Mutations in a minibinder designed against a sulfotransferase family protein

Target, a sulfotransferase family protein from Pseudomonadota: MKIIFLHIPKTAGQSIHAALVNTFGKEAVCPARVNDQLRQFSISELNRYQVFSGHLDWSLLDCIKGPKYVFTVLREPMDRILSFYFYTRNQGENLSVEERVKPERQGIKAAFELNPREYFLGGPPHLRNFIDDHYDNFYSYYFAGRRYRCRSELAGLINRKEFSQADIVRMAMDNLSTLDDVFAVSNMASVFGAIQEISGASISESEAEQYRVNVNTKVAARDRLDRLKALGADEVTLKRLQDYCTMDNKIWALYNVN

Starting design, a helical minibinder of 94 residues: MKKLIERMQKKIRAIVREIEKNQKKITKKALKLMKELVKDVKVFAKKKKEKKIIDLSKEFAKLYRKAEKDPKNQKTARLTHKTAFQILTFLVQQ

Backbone model:
């Protein structure tokens, strides 16, 4: 059984990746964590691994043969994007000026240096691509198109009135329904249980506790919103963030059973 | 038809919640809800006459029979959870 974890940013994926490595062994887990790394492997090389876990295009993993267990974890959409913003901003605080100016760090640099209005509404064109790809209804676009960088194409179809937002949400829901499991981040015990069931391994009490600590920031959404306002987020900025969640809220409502 | 859809959605959410809360085991409560849902989905599928929901109705009934015989089987619980969400996805698109 091959295992594919479609790791959406800021949905507890680091804890899940650690659990997969501990359970299956480092050699069984594909080291590619992002698409650029994944593309360095031949199809033959990829098919030697048992576990795939990362910020990976689902469509690229169609080359993996044999029985597969495919799962993802979802988080309340506003909570996810605020968590991503503050994580990205904190990375900027922890980098030297020299590291922040590197091309691969432009989103981090912008999150650290710009106020929320400038970050979400303004900034240079290359920042817009970073923002759109990571914040704008990520679940809806990613699961509808089965890849990370399909947002501009699909949004273009909406702008030309070839598709509606409802059509994109329907496509995403249909594709999500083909996964073996879709978990809410509030139900990480079920994720842990699924890994144990598929592997036949027991996960130790210390591993379970480390996992719980890593996802244990429950009421943070309201606190993060207050922090964003303290940084100068105005009503226009808050409206933009709400727009980034409009489609994804429908997907979240489907899978958030609590 | 609208009230039947709402009733099924409610039962599906309760079944899924019960399975998740109980570490992928099907409790007596979940089993009772599954029995009721099998009946509701069968009625709905006959009225709707679409292959997708007819197939899901048959698969869910099969999973209920397996769960009735071995409610501790984690594979049955996982497949019940998946099939329940597939039915729910169909229903919310109606």
């Amino acid at each position: 059984m091959k295992i594919i974890f479609l790791h959406i940013p800021k949905t507890a994926g680091q804890s899940i990746h650690a659990a997969l490595v501990n359970t299956f062994g480092k050699e069984a887990v594909c080291p590619a964590r992002v698409n650029d790394q994944l593309r360095q492997f031949s199809i033959s090389e990829l098919n030697r691994y048992q576990v795939f876990s990362g910020h990976l295009d689902w469509s690229l993993l169609d080359c993996i043969k044999g029985p597969k267990y495919v799962f993802t974890v979802l988080r309340e959409p506003m909570d996810r994007i605020l968590s991503f913003y503050f994580y990205t901003r904190n990375q900027g605080e922890n980098l030297s000026v020299e590291e922040r100016v590197k091309p691969e760090r432009q989103g981090i640099k912008a999150a650290f240096e710009l106020n929320p209005r400038e970050y979400f509404l303004g900034g240079p064109p290359h920042l817009r691509n970073f923002i759109d790809d990571h914040y704008d209804n990520f679940y809806s676009y990613y699961f509808a198109g089965r890849r990370y960088r399909c947002r501009s194409e699909l949004a273009g179809l909406i702008n030309r009135k070839e598709f509606s937002q409802a059509d994109i949400v329907r496509m995403a829901m249909d594709n999500l329904s083909t996964l073996d499991d879709v978990f809410a981040v509030s139900n990480m015990a079920s994720v842990f249980g699924a890994i144990q069931e598929i592997s036949g391994a027991s996960i130790s009490e210390s591993e379970a506790e480390q996992y719980r600590v890593n996802v244990n920031t429950k009421v943070a959404a309201r606190d993060r919103l207050d922090r964003l306002k303290a940084l100068g987020a105005d009503e226009v900025t808050l409206k933009r963030l709400q727009d980034y969640c409009t489609m994804d809220n429908k997907i979240w409502a489907l899978y958030n059973v609590n | 038809m609208k009230k039947l859809i709402e009733r099924m959605q409610k039962k599906i959410r309760a079944i899924v919640r019960e399975i998740e809360k109980n570490q992928k085991k099907i409790t007596k409560k979940a089993l009772k809800l599954m029995k009721e849902l099998v009946k509701d989905v069968k009625v709905f599928a006959k009225k709707k006459k679409e292959k997708k929901i007819i197939d899901l109705s048959k698969e869910f009934a099969k999973l209920y029979r397996k769960a009735e015989k071995d409610p501790k089987n984690q594979k049955t619980a996982r497949l019940t959870h998946k099939t329940a969400f597939q039915i729910l996805t169909f229903l919310v698109q109606q």

All structures and binding outcomes described here were computed predictions, not experimental measurements.

The site comprised two helical stretches of the target, around Arg170–Ser177 and Ala253–Tyr255, together with acidic Asp180, Asp181 and Glu197 and the loop residues Asn187 and Val257. Helix 4 of the starting binder supplied most of the interface, pairing basic side chains with target Asp180 and Glu197 and setting largely nonpolar ones against target Met173, Leu254, Tyr255 and Val257. Binder helix 1 met Asn187 and the end of the target chain. Each candidate was made from, and compared with, the best design so far.

1. Mutant K24A/Q74F/R78N showed greatly diminished predicted binding. Binder Lys24, in a loop, had formed a salt bridge with target Asp181, while on helix 4 Gln74 had rested against target Glu197 and Arg78 had paired with its charge. The candidate could not be placed reliably. Removing positive charge opposite acidic residues was a plausible cause, although no mutation was isolated.

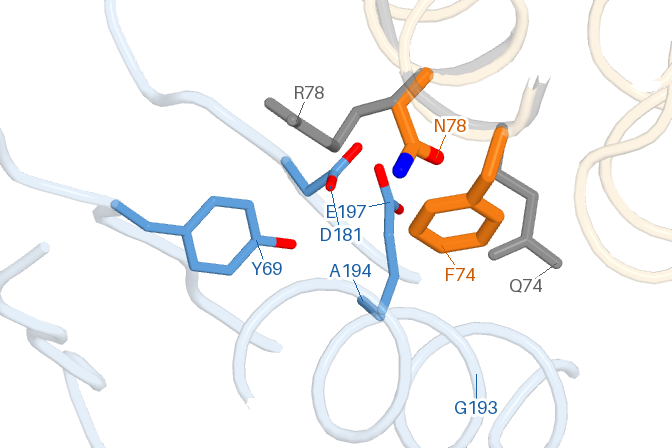
R78N and Q74F overlaid on the earlier pose near target Tyr69, Asp181 and Glu197, with old side chains gray, new ones orange and target residues blue. Only one of the repeated predictions is pictured each time, with dashes for its possible hydrogen bonds; the text goes by what most predictions agree on, which may be fewer bonds.

2. The K82Q variant was predicted to lose much of its affinity. Lys82, on binder helix 4, had lain against target Asp180 in a salt bridge; with glutamine, no dependable binding mode emerged. Glutamine is polar but neutral, suggesting that hydrogen-bonding capacity could not replace the ion pair.

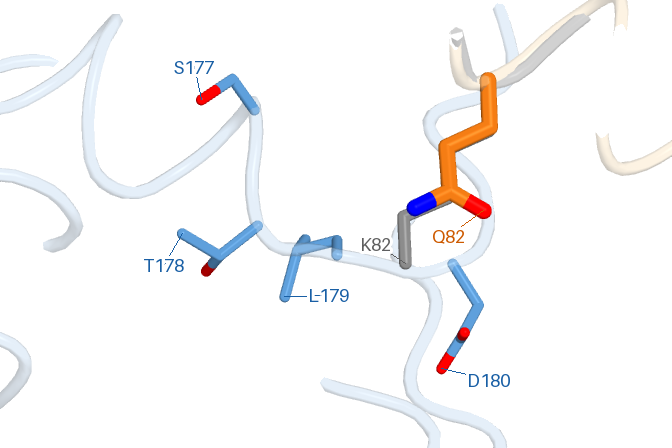
K82Q overlaid on the earlier pose, beside target Ser177, Thr178, Leu179 and Asp180.

3. Bearing E20I/K52E/Q86K, the binder was expected to bind far less strongly. Its Glu20 (helix 1) had hydrogen-bonded to target Asn187, Lys52 (helix 3) had grazed target Asp174, and Gln86 (helix 4) had bonded to the backbone of target Ser177. The new complex was uncertain. Disrupted hydrogen bonds or an added acid near Asp174 may have contributed.

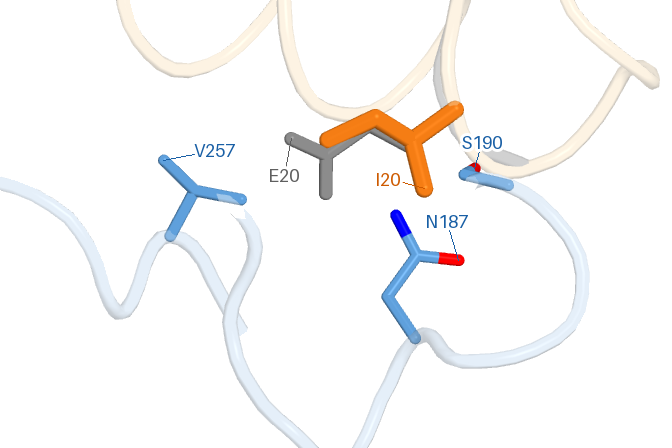
E20I overlaid on the earlier pose, beside target Asn187, Ser190 and Val257.

4. V16W/Q74K/F85Q made modelled binding much weaker. On binder helix 1, Trp16 kept valine's contact with target Val257 and also reached Leu254. On helix 4, Lys74 lost steady contact with target Glu197, and Gln85 kept phenylalanine's contact with target Tyr255 but not Val257. Binder Lys24 gained a hydrogen bond to target Ser190, but Arg13 and Arg17 lost theirs to the target backbone at Leu254 and Val257, and Glu20 ceased packing against target Asn187. The bulky tryptophan may have displaced helix 1, though the missing phenyl ring could equally have mattered.

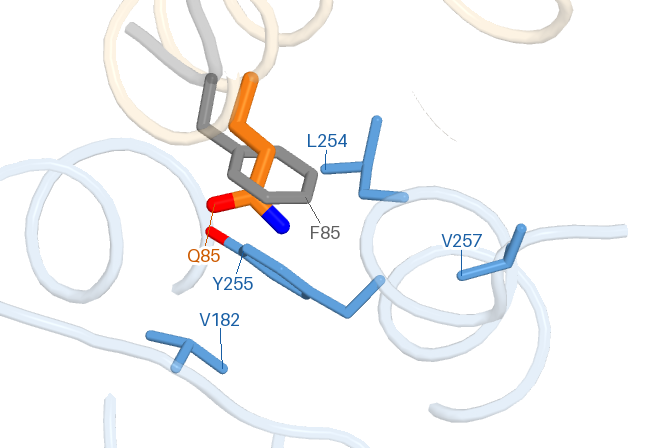
F85Q with target Val182, Leu254, Tyr255 and Val257.

5. When K75E was introduced, predicted binding was severely weakened. Lys75, on binder helix 4, had hydrogen-bonded to target Glu197 through its own backbone, and the mutant had no well-defined placement. Glutamate retains that backbone, so the bond alone did not explain the result; repulsion from Glu197 was a reasonable inference.

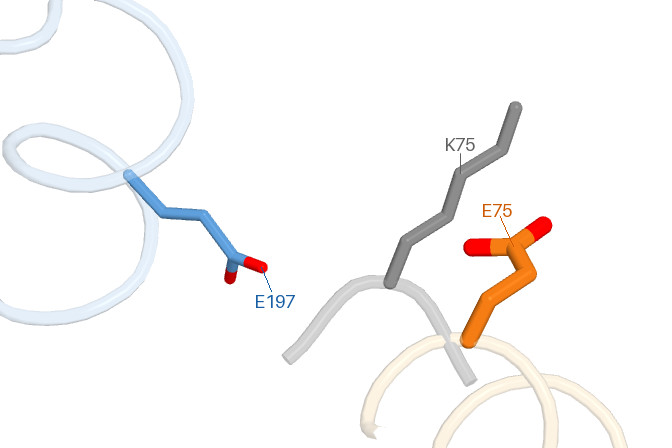
K75E with target Glu197.

6. With T89I installed, the candidate was an inferior binder in the prediction. Thr89, on binder helix 4, had sat against target Met173 and Ser177. Isoleucine kept these neighbours and added target Leu254, so broader contact brought no benefit. The position may have preferred threonine's smaller size or its hydroxyl.

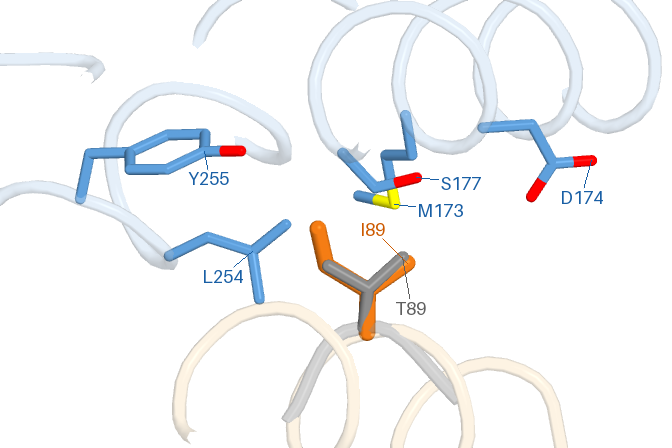
T89I with target Met173, Ser177 and Leu254.

7. Mutant V92Q had sharply diminished computed binding. Val92, late in binder helix 4, had packed against target Leu254, which glutamine only brushed. A flexible polar amide was probably a poor substitute for valine opposite this hydrophobic side chain.

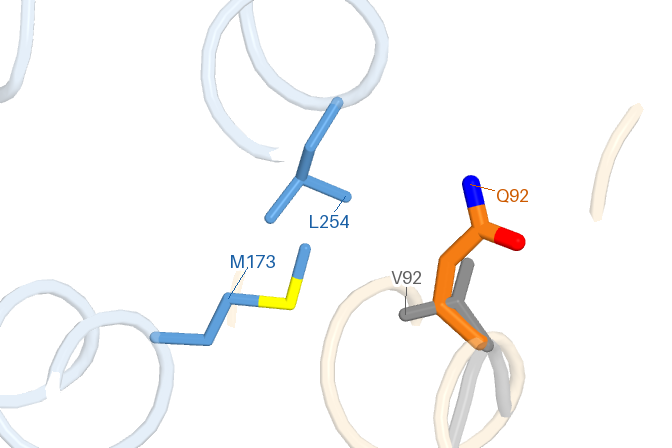
V92Q with target Met173 and Leu254.

8. The E20L/K75Y/R78I variant suffered a large predicted loss of affinity. Binder Glu20 had hydrogen-bonded to target Asn187, while the Lys75 backbone and Arg78 side chain had engaged target Glu197. No trustworthy arrangement was found for the mutant. The largely hydrophobic replacements presumably suited these polar partners badly, but their separate effects were unresolved.

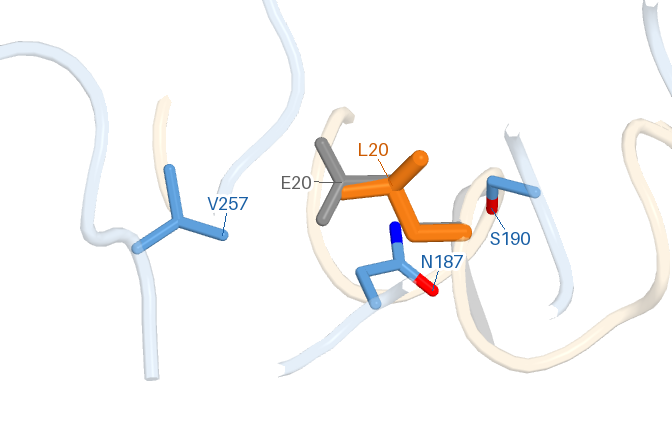
E20L overlaid on the earlier pose, beside target Asn187, Ser190 and Val257.

9. Carrying V16N/E20H/K82R, the binder was modelled as binding much less strongly. Its Val16, Glu20 and Lys82 had contacted target Val257, Asn187 and Asp180, respectively; the new contacts could not be assigned. Arginine preserved the charge at position 82, so either its shape mattered or the helix 1 mutations, including a polar residue facing Val257, were responsible.

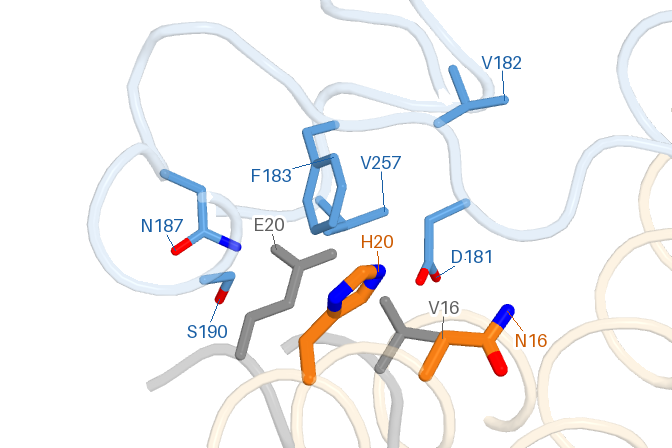
E20H and V16N with target Phe183, Asn187, Ser190 and Val257.

10. Q86L made predicted binding far weaker. Gln86, on binder helix 4, had rested on target Ser177 and hydrogen-bonded to its backbone, whereas the leucine variant found no convincing position. Leucine offers similar bulk without an amide, implying that the hydrogen bond was important.

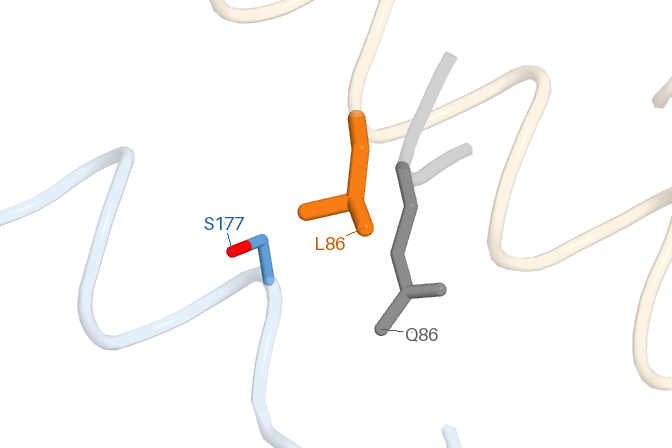
Q86L with target Ser177.

11. When Q74N/K82H/Q93H was introduced, computed binding was greatly weakened. Along binder helix 4, Gln74 had touched target Glu197, Lys82 had paired with target Asp180, and Gln93 had lain against target Arg170 while hydrogen-bonding to Asp174. The mutant's placement was unreliable. Histidine is mostly neutral, so position 82 may have suffered as in K82Q, although the other mutations could have contributed. The starting design remained the best design so far.

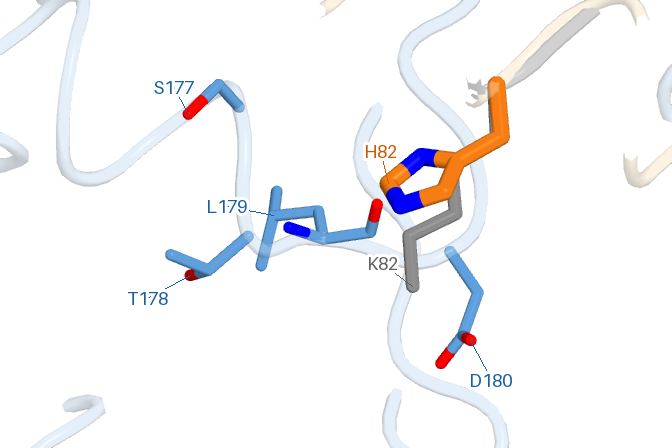
K82H overlaid on the earlier pose, beside target Ser177, Thr178, Leu179 and Asp180.

12. With Q9K/T76V/A77R installed, the candidate was predicted to be a far superior binder. Binder Gln9 (helix 1), Thr76 and Ala77 (helix 4) had made no persistent target contact, and of their replacements only Arg77 even grazed the target, at Ser190. Elsewhere, binder Gln23 gained a hydrogen bond to target Ser190, and the Gln93 backbone gained one to target Arg170. Binder Arg13 lost its bond to the target Leu254 backbone, and Lys24 its salt bridge with target Asp181. These contacts did not readily explain so large a gain, which may have reflected a shift in how the helices sat. All three mutations were carried forward.

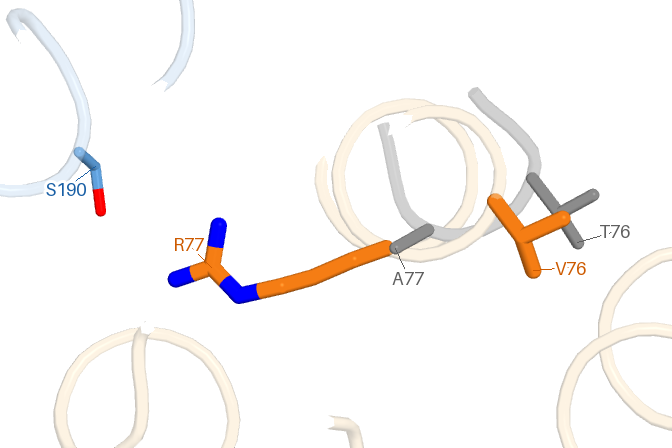
A77R and T76V with target Ser190.

13. Mutant R13Q/E20Q/F85D showed strongly diminished predicted binding relative to candidate 12. Binder Arg13 had lightly touched target Ala253 and Val257, Glu20 had bonded to target Asn187, and Phe85 had packed against target Tyr255 and Val257. No reliable complex resulted. Placing aspartate against a hydrophobic surface was probably costly, but was not tested alone.

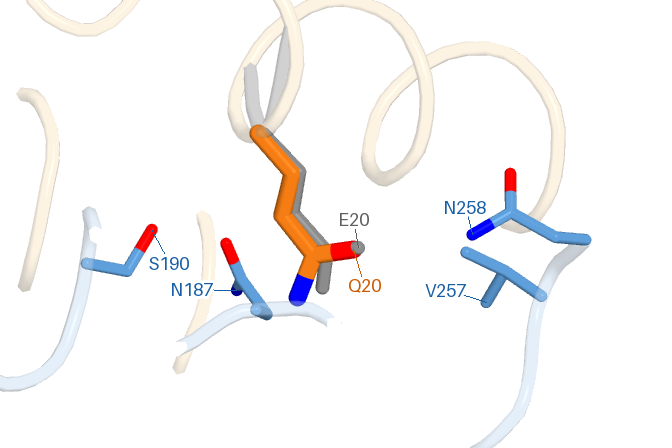
E20Q overlaid on the earlier pose, beside target Asn187, Ser190, Val257 and Asn258.

14. The T89M variant was expected to lose a great deal of affinity. Binder Thr89 had still fitted against target Met173 and Ser177, but methionine left the binding mode unresolved. Together with T89I, this suggested that larger, wholly nonpolar side chains did not suit the position.

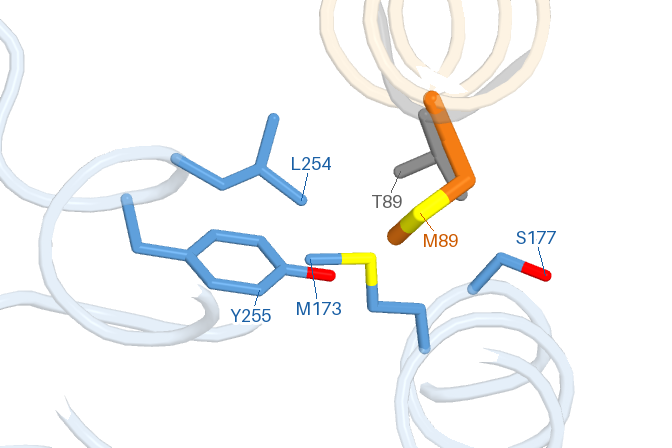
T89M with target Met173, Ser177, Leu254 and Tyr255.

15. Bearing H81R, the binder was predicted to bind more strongly. His81, on its helix 4, had only skimmed target Asp181, Val182 and Asn187. Arginine engaged the target strand, forming a salt bridge with Asp181, hydrogen-bonding to the Val182 backbone and packing against Phe183. Its greater reach and charged guanidinium group probably accounted for the gain. H81R was carried forward.

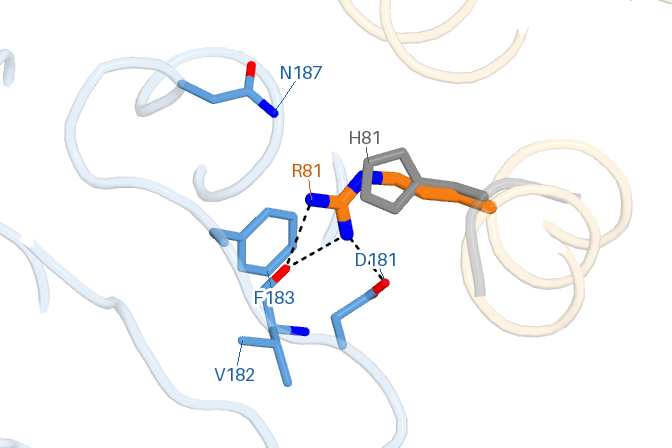
H81R with target Asp181, Val182, Phe183 and Asn187.

16. A14K made essentially no difference to modelled binding. Neither alanine nor lysine at this position on binder helix 1 held a lasting target contact, so the added charge apparently had no partner. The mutation was not kept.

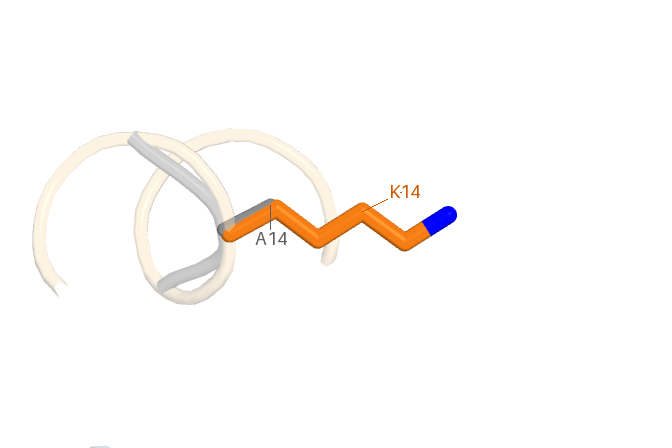
A14K, with no target residue near enough to be drawn.

17. When E20F/K75E/Q93A was introduced into the best design so far, predicted binding was weakened. Binder Phe20 packed against target Phe183, Asn187, Ser190 and Val257 but lacked glutamate's hydrogen bond to Asn187. Glu75 lost lysine's marginal contact with target Glu197, and Ala93 stayed against target Arg170 without glutamine's bond to Asp174. The backbone of binder Thr89 gained a hydrogen bond to target Arg170. However, binder Arg13 left target Val257, Arg78 lost its salt bridge with target Glu197, and Arg81 lost its bond to the target Val182 backbone. The polar losses seemingly outweighed the added packing, and the mutations were discarded.

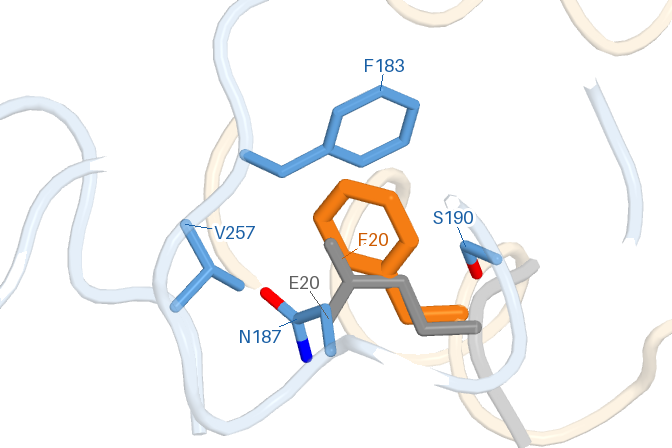
E20F with target Phe183, Asn187, Ser190 and Val257.

The best design overall was candidate 15, carrying Q9K/T76V/A77R/H81R. Its interface was modelled with confidence, and its predicted binding was far better than that of the starting design.

Final design: MKKLIERMKKKIRAIVREIEKNQKKITKKALKLMKELVKDVKVFAKKKKEKKIIDLSKEFAKLYRKAEKDPKNQKVRRLTRKTAFQILTFLVQQ

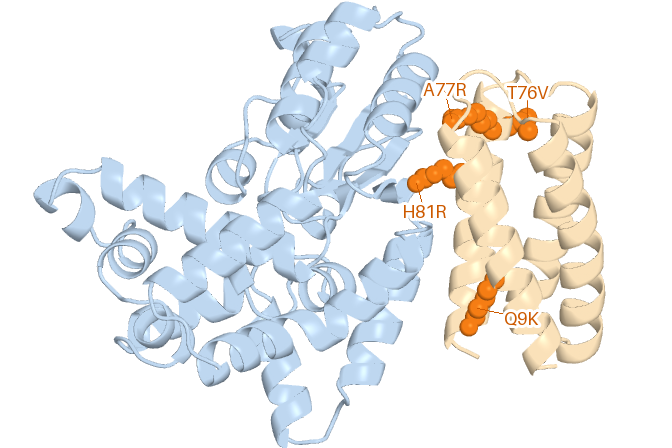
The whole final complex, with the target pale blue, the binder pale orange and the side chains of Q9K/T76V/A77R/H81R as orange spheres.

The predictions favored a binder whose helix 4 presented long basic side chains to the target's acids: Arg78 to Glu197, Arg81 to Asp181 and Lys82 to Asp180. Single mutations supported the choices at 81 and 82 directly. They also favored glutamine at 86 for the backbone of target Ser177, small threonine at 89 against target Met173 and Ser177, and nonpolar valine at 92, which met target Leu254 initially and Met173 in the final design.

Binder Val16, Phe85 and Leu88 covered the hydrophobic patch of target Leu254, Tyr255 and Val257. Around it, polar binder Arg17, Glu20, Gln23 and Gln93 hydrogen-bonded to the target's Val257 backbone, Asn187, Ser190 and Asp174, respectively. None of these binder positions was mutated alone, so their requirements were less certain. Q9K/T76V/A77R was favored as a group despite making little direct contact.

The predictions disfavored glutamate at binder position 75, neutral glutamine at 82, leucine at 86, larger hydrophobic residues at 89 and a polar amide at 92. Combinations that replaced binder Glu20 or removed the aromatic ring at 85 also fared poorly, and extra hydrophobic contact did not by itself ensure stronger predicted binding.